Researcher: The target is a glutaredoxin, a small redox protein, from an Acidobacteriota bacterium.

Its sequence is MSSELKQQVEDLIVNNPVHVFMKGTPEWPQCGFSKATCDALRSIDVQFTATNVLEDLDDYRATLLDVAAWPTIPQVFIGGDFVGGCDIVLEMLRNGELEEKIGALTEE

The starting 92-residue minibinder is QEASEERAEELLARFAELLGERQLELFVRFLKEPPRRERGSRRERLLRGAKAFVMEIFEERGEPEASAEFERAYDENREAIYEFLRRLAEAQ

Predicted complex (target, then binder):
């Protein structure tokens, strides 16, 4: 794990209100889970930024495990907090918690 | 039933072979301390994360049929899967 990559990951998390580490890009997702996660955010008109981890998959996985203690991709961060991967984001969409978490960003 | 359990264990052994040493070390760290941010007991958090990771590794390594098979076997074999993973973590 590179300390430079960890700093970059932490900066992405802090500086972007909604950030997704994913396989591929939002325009060209390379994994069904990454696609479903982007679709969930789009369904409630959330603007988000994304990092395509495939360019350095092993290093991103190690770094994200250190930062979020979670081994799989995608990983969604909202307001600097690790929210979860695809399954949790979809559940939060269905029960309204995703909209609540996003809405909380504007109340800071 | 026992055939399904044996198959789940075969899939887990295959998964462990695919990981390699670096990714195995990272996975063992997760197995020892699954994040509390996830809902559920420690056992439930371990199992959810492991299920997802096993499936992801199979897909990354070009074995999507193994991923689907593991997903189908998961609910009926959670105890055997949990015990396999505990032993894997203890061996490290």
């Amino acid at each position: 794990m590179s300390s430079e990559l960890k700093q970059q990951v932490e900066d992405l998390i802090v500086n972007n209100p909604v950030h997704v580490f994913m396989k591929g890009t939002p325009e060209w997702p390379q994994c069904g889970f990454s696609k479903a996660t982007c679709d969930a955010l789009r369904s409630i008109d959330v603007q988000f930024t994304a990092t395509n981890v495939l360019e350095d998959l092993d290093d991103y996985r190690a770094t994200l495990l250190d930062v979020a203690a979670w081994p799989t991709i995608p990983q969604v961060f909202i307001g600097g907090d690790f929210v979860g991967g695809c399954d949790i984001v979809l559940e939060m969409l269905r029960n309204g918690e995703l909209e609540e978490k996003i809405g909380a960003l504007t109340e800071e | 039933q026992e055939a399904s359990e044996e198959r789940a264990e075969e899939l887990l052994a295959r998964f462990a072979e695919l990981l390699g040493e670096r990714q195995l070390e990272l996975f063992v760290r997760f197995l020892k301390e699954p994040p509390r941010r996830e809902r559920g007991s420690r056992r439930e958090r371990l199992l959810r994360g492991a299920k997802a990771f096993v499936m992801e590794i199979f897909e990354e390594r070009g074995e999507p049929e193994a991923s689907a098979e593991f997903e189908r076997a998961y609910d009926e074999n959670r105890e055997a899967i949990y015990e396999f993973l505990r032993r894997l973590a203890e061996a490290q």

Where does it sit?

Modeller: Across a target helix bearing Asp58, Asp59, Arg61, Leu65 and Asp66, the following loop from Ala69 to Ile73, and nearby Lys23. The binder uses mainly its second and third helices and the loop between them. All structures and outcomes here are computed, not measured.

Researcher: Does E5A+R29K hurt or help binding?

Modeller: It is predicted to help, and this mutant becomes the template. Lysine at binder position 29, in helix 2, keeps arginine's salt bridge to the target's Asp66. Position 5, in helix 1, makes no lasting contact either way. The contacts don't explain the gain, and neither edit can take sole credit.

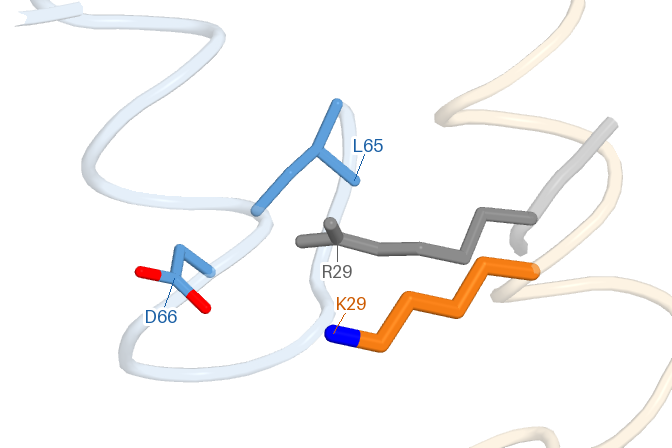
R29K beside the target's Leu65 and Asp66, with the old side chain gray, the new one orange and target residues blue. Dashes in these pictures mark polar contacts in a single prediction; a bond that most other predictions lack is treated as absent in the text.

Researcher: What consequence does F53L+E60F have?

Modeller: Predicted binding becomes much weaker, so the template stays. Both positions are in the binder's helix 3. Phe53 rests against the target's Arg61, Pro71 and Thr72, while Glu60 forms salt bridges with its Lys23 and Arg61. The mutant can't be placed reliably, but shrinking the first side chain and removing the second's charge plausibly spoils both packing and pairing.

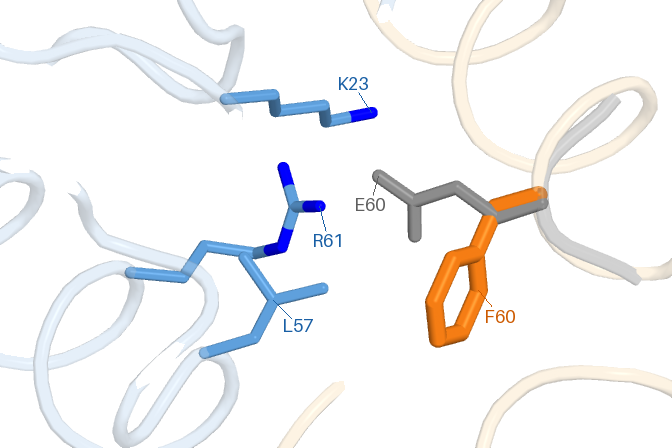
E60F laid onto the earlier design's pose, with the target's Lys23, Leu57 and Arg61.

Researcher: Would I regret ordering F53D+E56L?

Modeller: Probably; modelled binding gets far worse, and neither edit is kept. The binder's Glu56, also in helix 3, pairs with the target's Lys23 and Arg61 and hydrogen-bonds to its Ile73 backbone. Leucine can do neither, and aspartate at 53 puts a charge where a ring was packed. With no trustworthy pose for the mutant, those reasons are inferences.

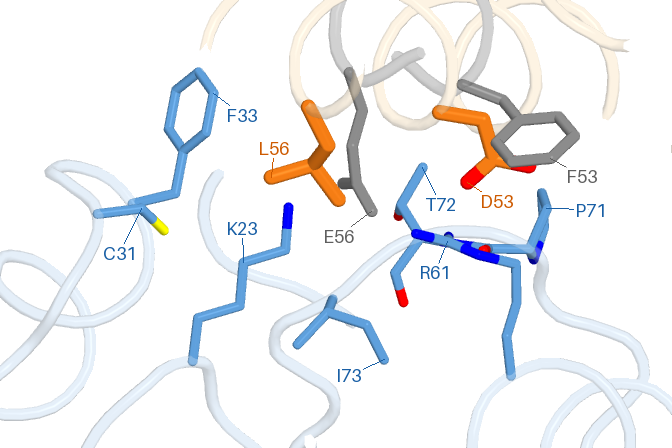
E56L and F53D laid onto the earlier design's pose, with target residues including Lys23, Arg61, Pro71, Thr72 and Ile73.

Researcher: How do you rate E33R?

Modeller: Most likely very beneficial, by the prediction, and it enters the template. Glu33, in the binder's loop, had no stable partner. Arginine hydrogen-bonds to the backbone of the target's Asp66 and lies against Ala69; a long, positive hydrogen-bond donor probably suits this acidic helix end. The pose shifts too: the binder's Leu26 gains the target's Arg61 and Pro71, while its Lys29 loses the Asp66 salt bridge.

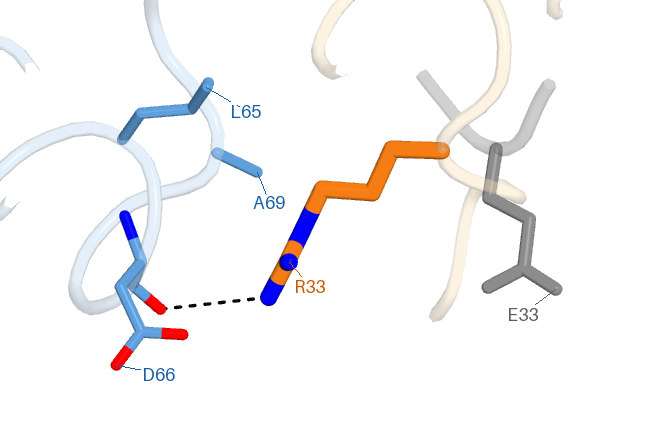
E33R with the target's Leu65, Asp66 and Ala69.

Researcher: If R33F were the only difference from the template, would binding remain the same?

Modeller: No, it is expected to fall sharply, so arginine stays. Phenylalanine can't donate the hydrogen bond to the target's Asp66 backbone and finds no lasting contact. The binder's Leu26 and Phe30 lose some packing, and its Arg48 loses a salt bridge to the target's Asp87. Bulk alone seems insufficient here.

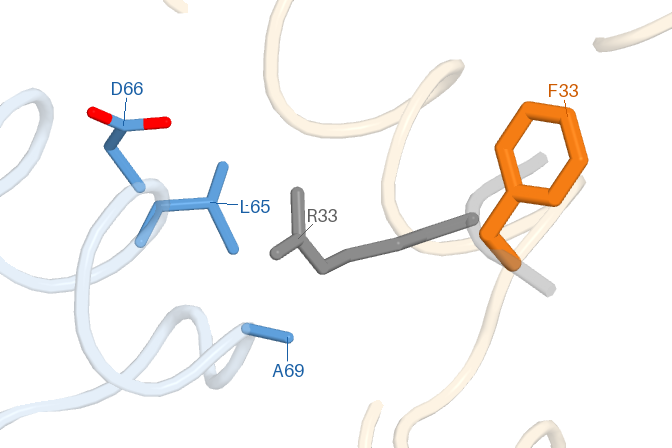
R33F with the target's Leu65, Asp66 and Ala69.

Researcher: Does R72A hurt or help?

Modeller: Neither, in the prediction, and it isn't adopted. Binder position 72 is in helix 4, where neither side chain engages the target.

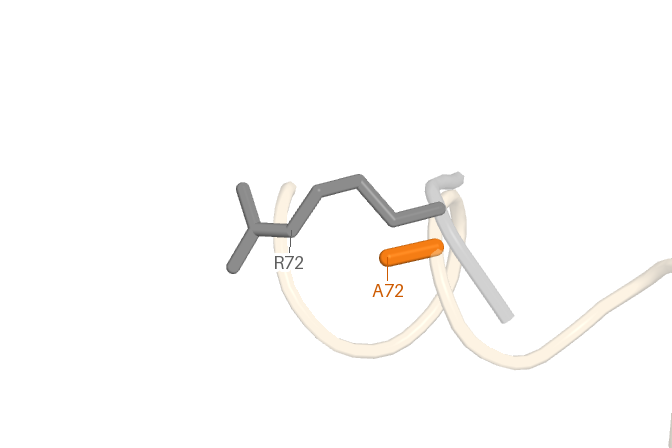
R72A, with no target residue close enough to draw.

Researcher: What does Q23E+E76G do to binding?

Modeller: Predicted binding becomes stronger, and both edits join the template. In the binder's helix 2, Gln23 only grazed the target's Arg61. Glutamate forms a salt bridge with it, despite sitting near the target's similarly charged Asp58, and the binder's Phe53 regains its contact with Arg61. Position 76, in helix 4, has no steady partner before or after. The new bridge is the likelier cause, though no mutant separates the edits.

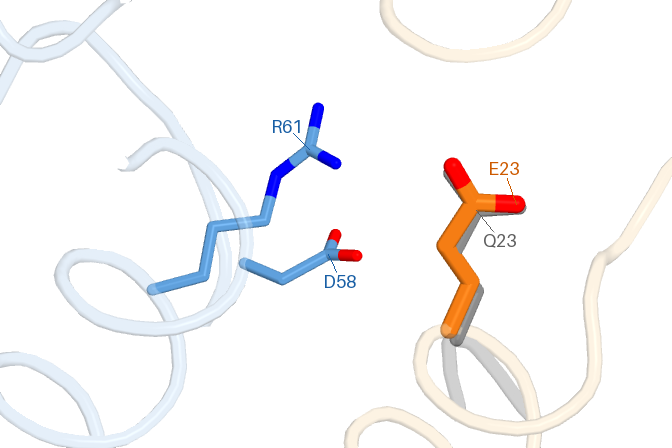
Q23E with the target's Asp58 and Arg61.

Researcher: Is Q1P something I'd regret ordering?

Modeller: Not really; computed binding is about the same, and the template stands. This is the binder's first residue, and it holds no contact as glutamine or proline.

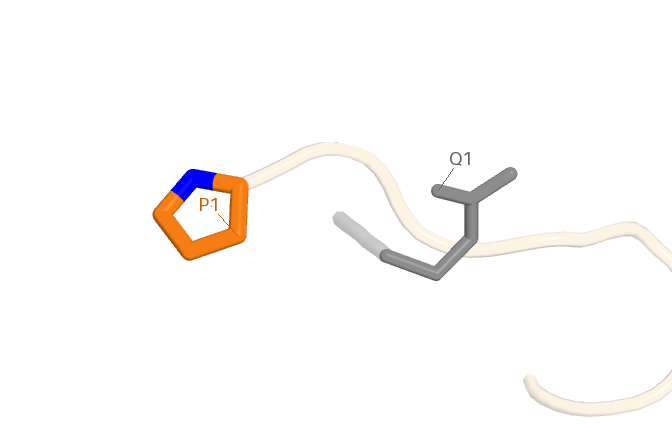
Q1P, with the old binder laid onto the new pose and no target residue close enough to draw.

Researcher: How would you rate R45T+E90A?

Modeller: Neutral, most likely, in the model, so it isn't carried forward. Arg45, in the binder's helix 3, touches the target's Ala69 and hydrogen-bonds to its backbone; threonine meets the target's Trp70 instead. Position 90, in helix 4, stays out of contact. The binder's Arg33 loses its Asp66 and Ala69 contacts, while its Leu26, Phe30 and Pro35 find new packing, which may compensate.

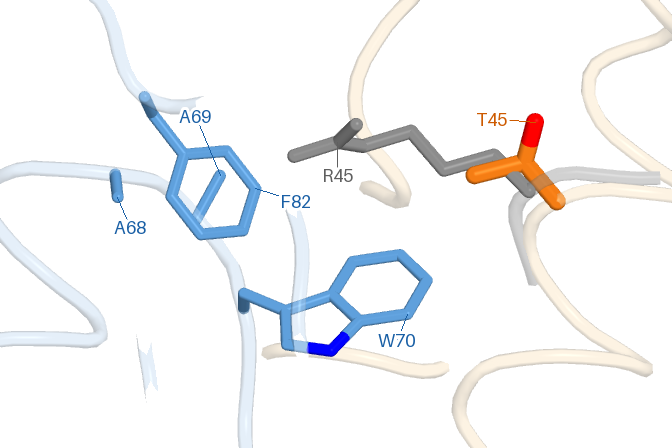
R45T with the target's Ala68, Ala69, Trp70 and Phe82.

Researcher: With only Q1P+K32R changed, would binding remain the same?

Modeller: Yes, it is predicted to stay about level, and the template is unchanged. Binder position 32 ends helix 2, right beside Arg33, yet neither lysine nor arginine there holds on to the target. Pro1 again has no partner.

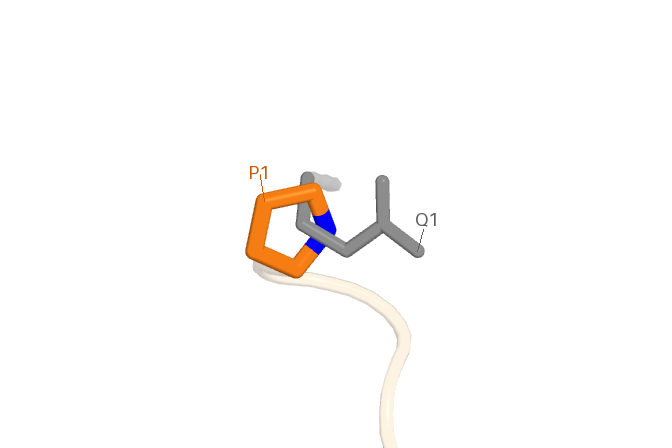
Q1P, with no target residue near enough to be shown.

Researcher: Does R36Y+E60K hurt or help?

Modeller: It is predicted to hurt badly, and we keep the template. Binder loop position 36 only brushes the target, at Ala68 and Ala69 before and Val67 after. Lysine at 60 loses the salt bridges to the target's Lys23 and Arg61, which would tend to repel it. The binder's Arg22 and Glu23 lose their bridges too. I suspect the charge reversal, though the edits come together.

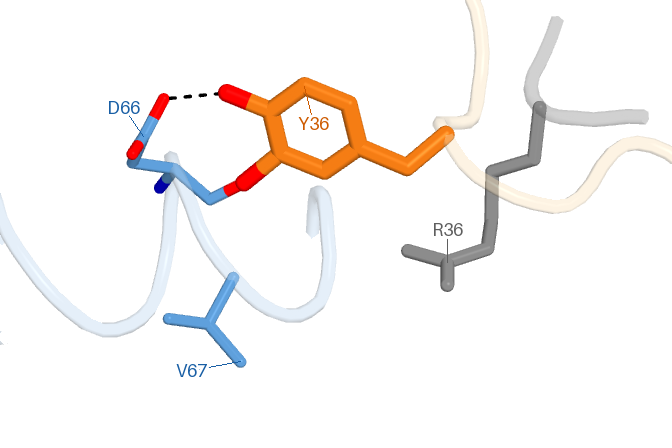
R36Y with the target's Asp66 and Val67, the old binder laid onto the new pose.

Researcher: What follows from E60L alone?

Modeller: Modelled binding becomes much weaker, so Glu60 stays. Leucine touches the target's Lys23 but can't form a salt bridge with it or with Arg61, and the binder's Glu56 loses its packing against the target's Ile73. This single edit suggests that nonpolar contact can't replace the negative charge here.

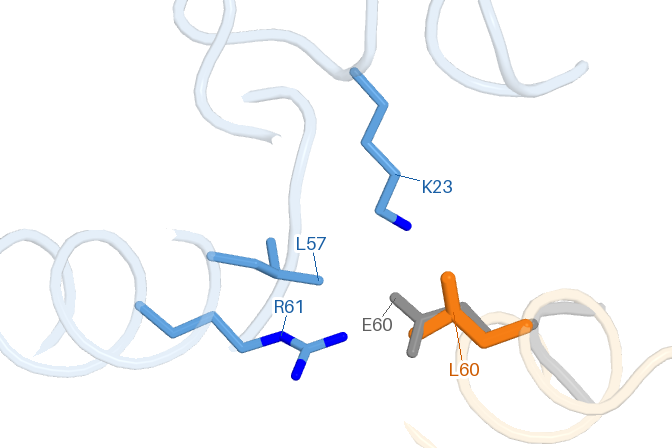
E60L with the target's Lys23, Leu57 and Arg61.

Researcher: Would I regret G40E+D75E?

Modeller: Not really; expected binding hardly moves, and we leave both out. Neither binder position, 40 in the loop or 75 in helix 4, engages the target before or after. The binder's Arg48 gains packing against the target's Trp70 and Ile88, while its Arg33 loses the hydrogen bond to Asp66. That bond alone therefore may not explain arginine's value at 33.

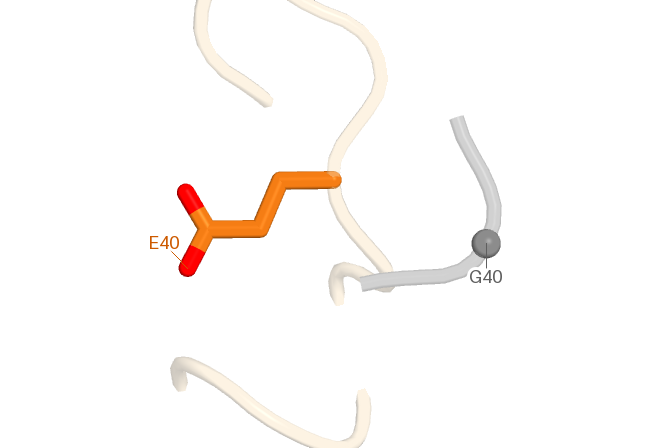
G40E, with the old binder laid onto the new pose and no target residue close enough to draw.

Researcher: What is your rating of R48F+M55Q?

Modeller: Most likely very harmful, as modelled, and the template stands. Both sit in the binder's helix 3. Arg48 forms salt bridges with the target's Asp87 and Glu91, which phenylalanine trades for packing against Trp70 and Ile88. Met55 lies against the target's Phe33, whereas the more polar glutamine only skims it and Asp87. Either loss could be responsible.

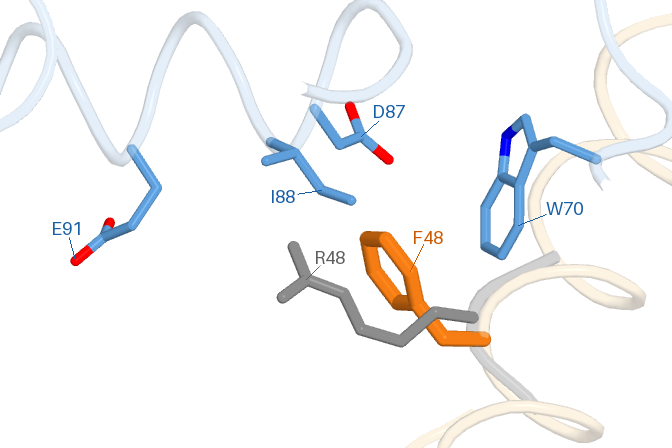
R48F with the target's Trp70, Asp87, Ile88 and Glu91.

Researcher: If only K29F+F30M differed, would binding hold steady?

Modeller: No, it is predicted to drop steeply, so neither is kept. In the binder's helix 2, Lys29 now leans on the target's Leu65, and Phe30 covers its Leu65 and Pro71. The mutant's placement is too uncertain to read contacts from. A flexible methionine may fit that patch less well than a ring, or the new ring at 29 may crowd it.

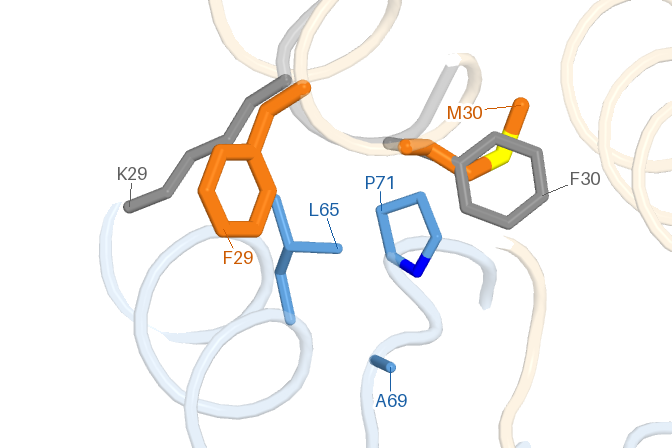
F30M and K29F with the target's Leu65, Ala69 and Pro71.

Researcher: Does E9L hurt or help?

Modeller: Neither, as computed, and it isn't taken up. Position 9, in the binder's helix 1, has no steady contact with the target as either residue.

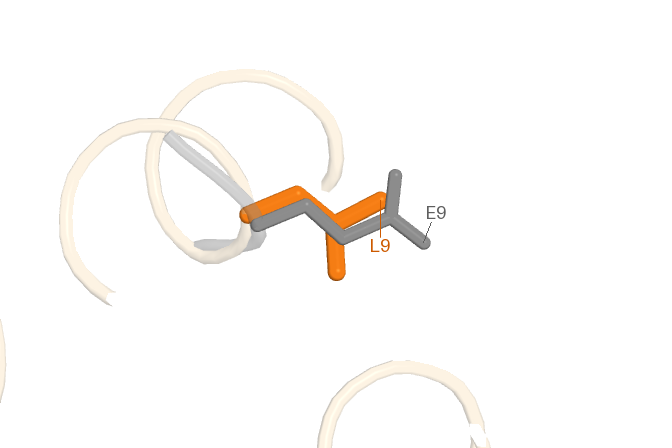
E9L, with no target residue close enough to draw.

Researcher: What effect does E56Y+E60D have?

Modeller: Predicted binding becomes far weaker, and the template is retained. These two binder glutamates both pair with the target's Lys23 and Arg61. Tyrosine removes one charge and adds bulk beside the target's Thr72 and Ile73; aspartate keeps the other but has less reach. No dependable pose emerges, and I can't say whether aspartate alone would be tolerated.

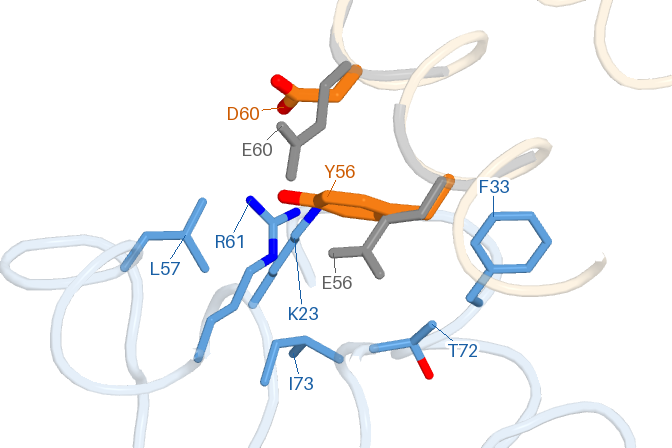
E56Y and E60D laid onto the earlier design's pose, with target residues including Lys23, Arg61, Thr72 and Ile73.

Researcher: Which design is best overall?

Modeller: The one carrying E5A+Q23E+R29K+E33R+E76G. It is predicted to bind far better than the start, with a confidently modelled interface.

Its sequence is QEASAERAEELLARFAELLGERELELFVKFLKRPPRRERGSRRERLLRGAKAFVMEIFEERGEPEASAEFERAYDGNREAIYEFLRRLAEAQ

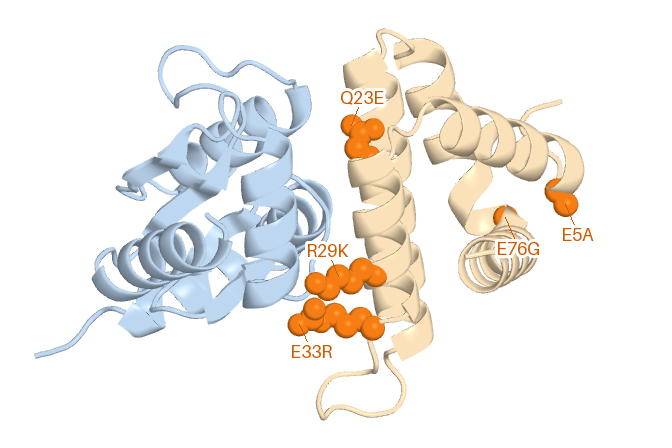
The whole final complex, with the target pale blue, the binder pale orange and side chains that differ from the start as orange spheres.

Researcher: So what does this target want from a binder?

Modeller: The predictions favor matched charges around a nonpolar core. The target's Lys23 and Arg61 call for glutamates at binder positions 56 and 60, with Glu23 probably helping at Arg61. Its acidic patches are met by the binder's Arg22 at Asp59 and Arg48 at Asp87 and Glu91. Arginine at binder position 33, reaching the backbone around the target's Asp66, does much better than glutamate or phenylalanine.

The binder's Leu26, Phe30 and Phe53 gather around the target's Pro71, and its Met55 covers the target's Phe33. The single-edit evidence is for binder positions 33 and 60; other key positions changed only in pairs, or not at all. The predictions favor keeping those rings, and avoiding hydrophobic replacements for the paired charges or a positive residue facing the target's Lys23 and Arg61. Single edits away from the interface make little predicted difference.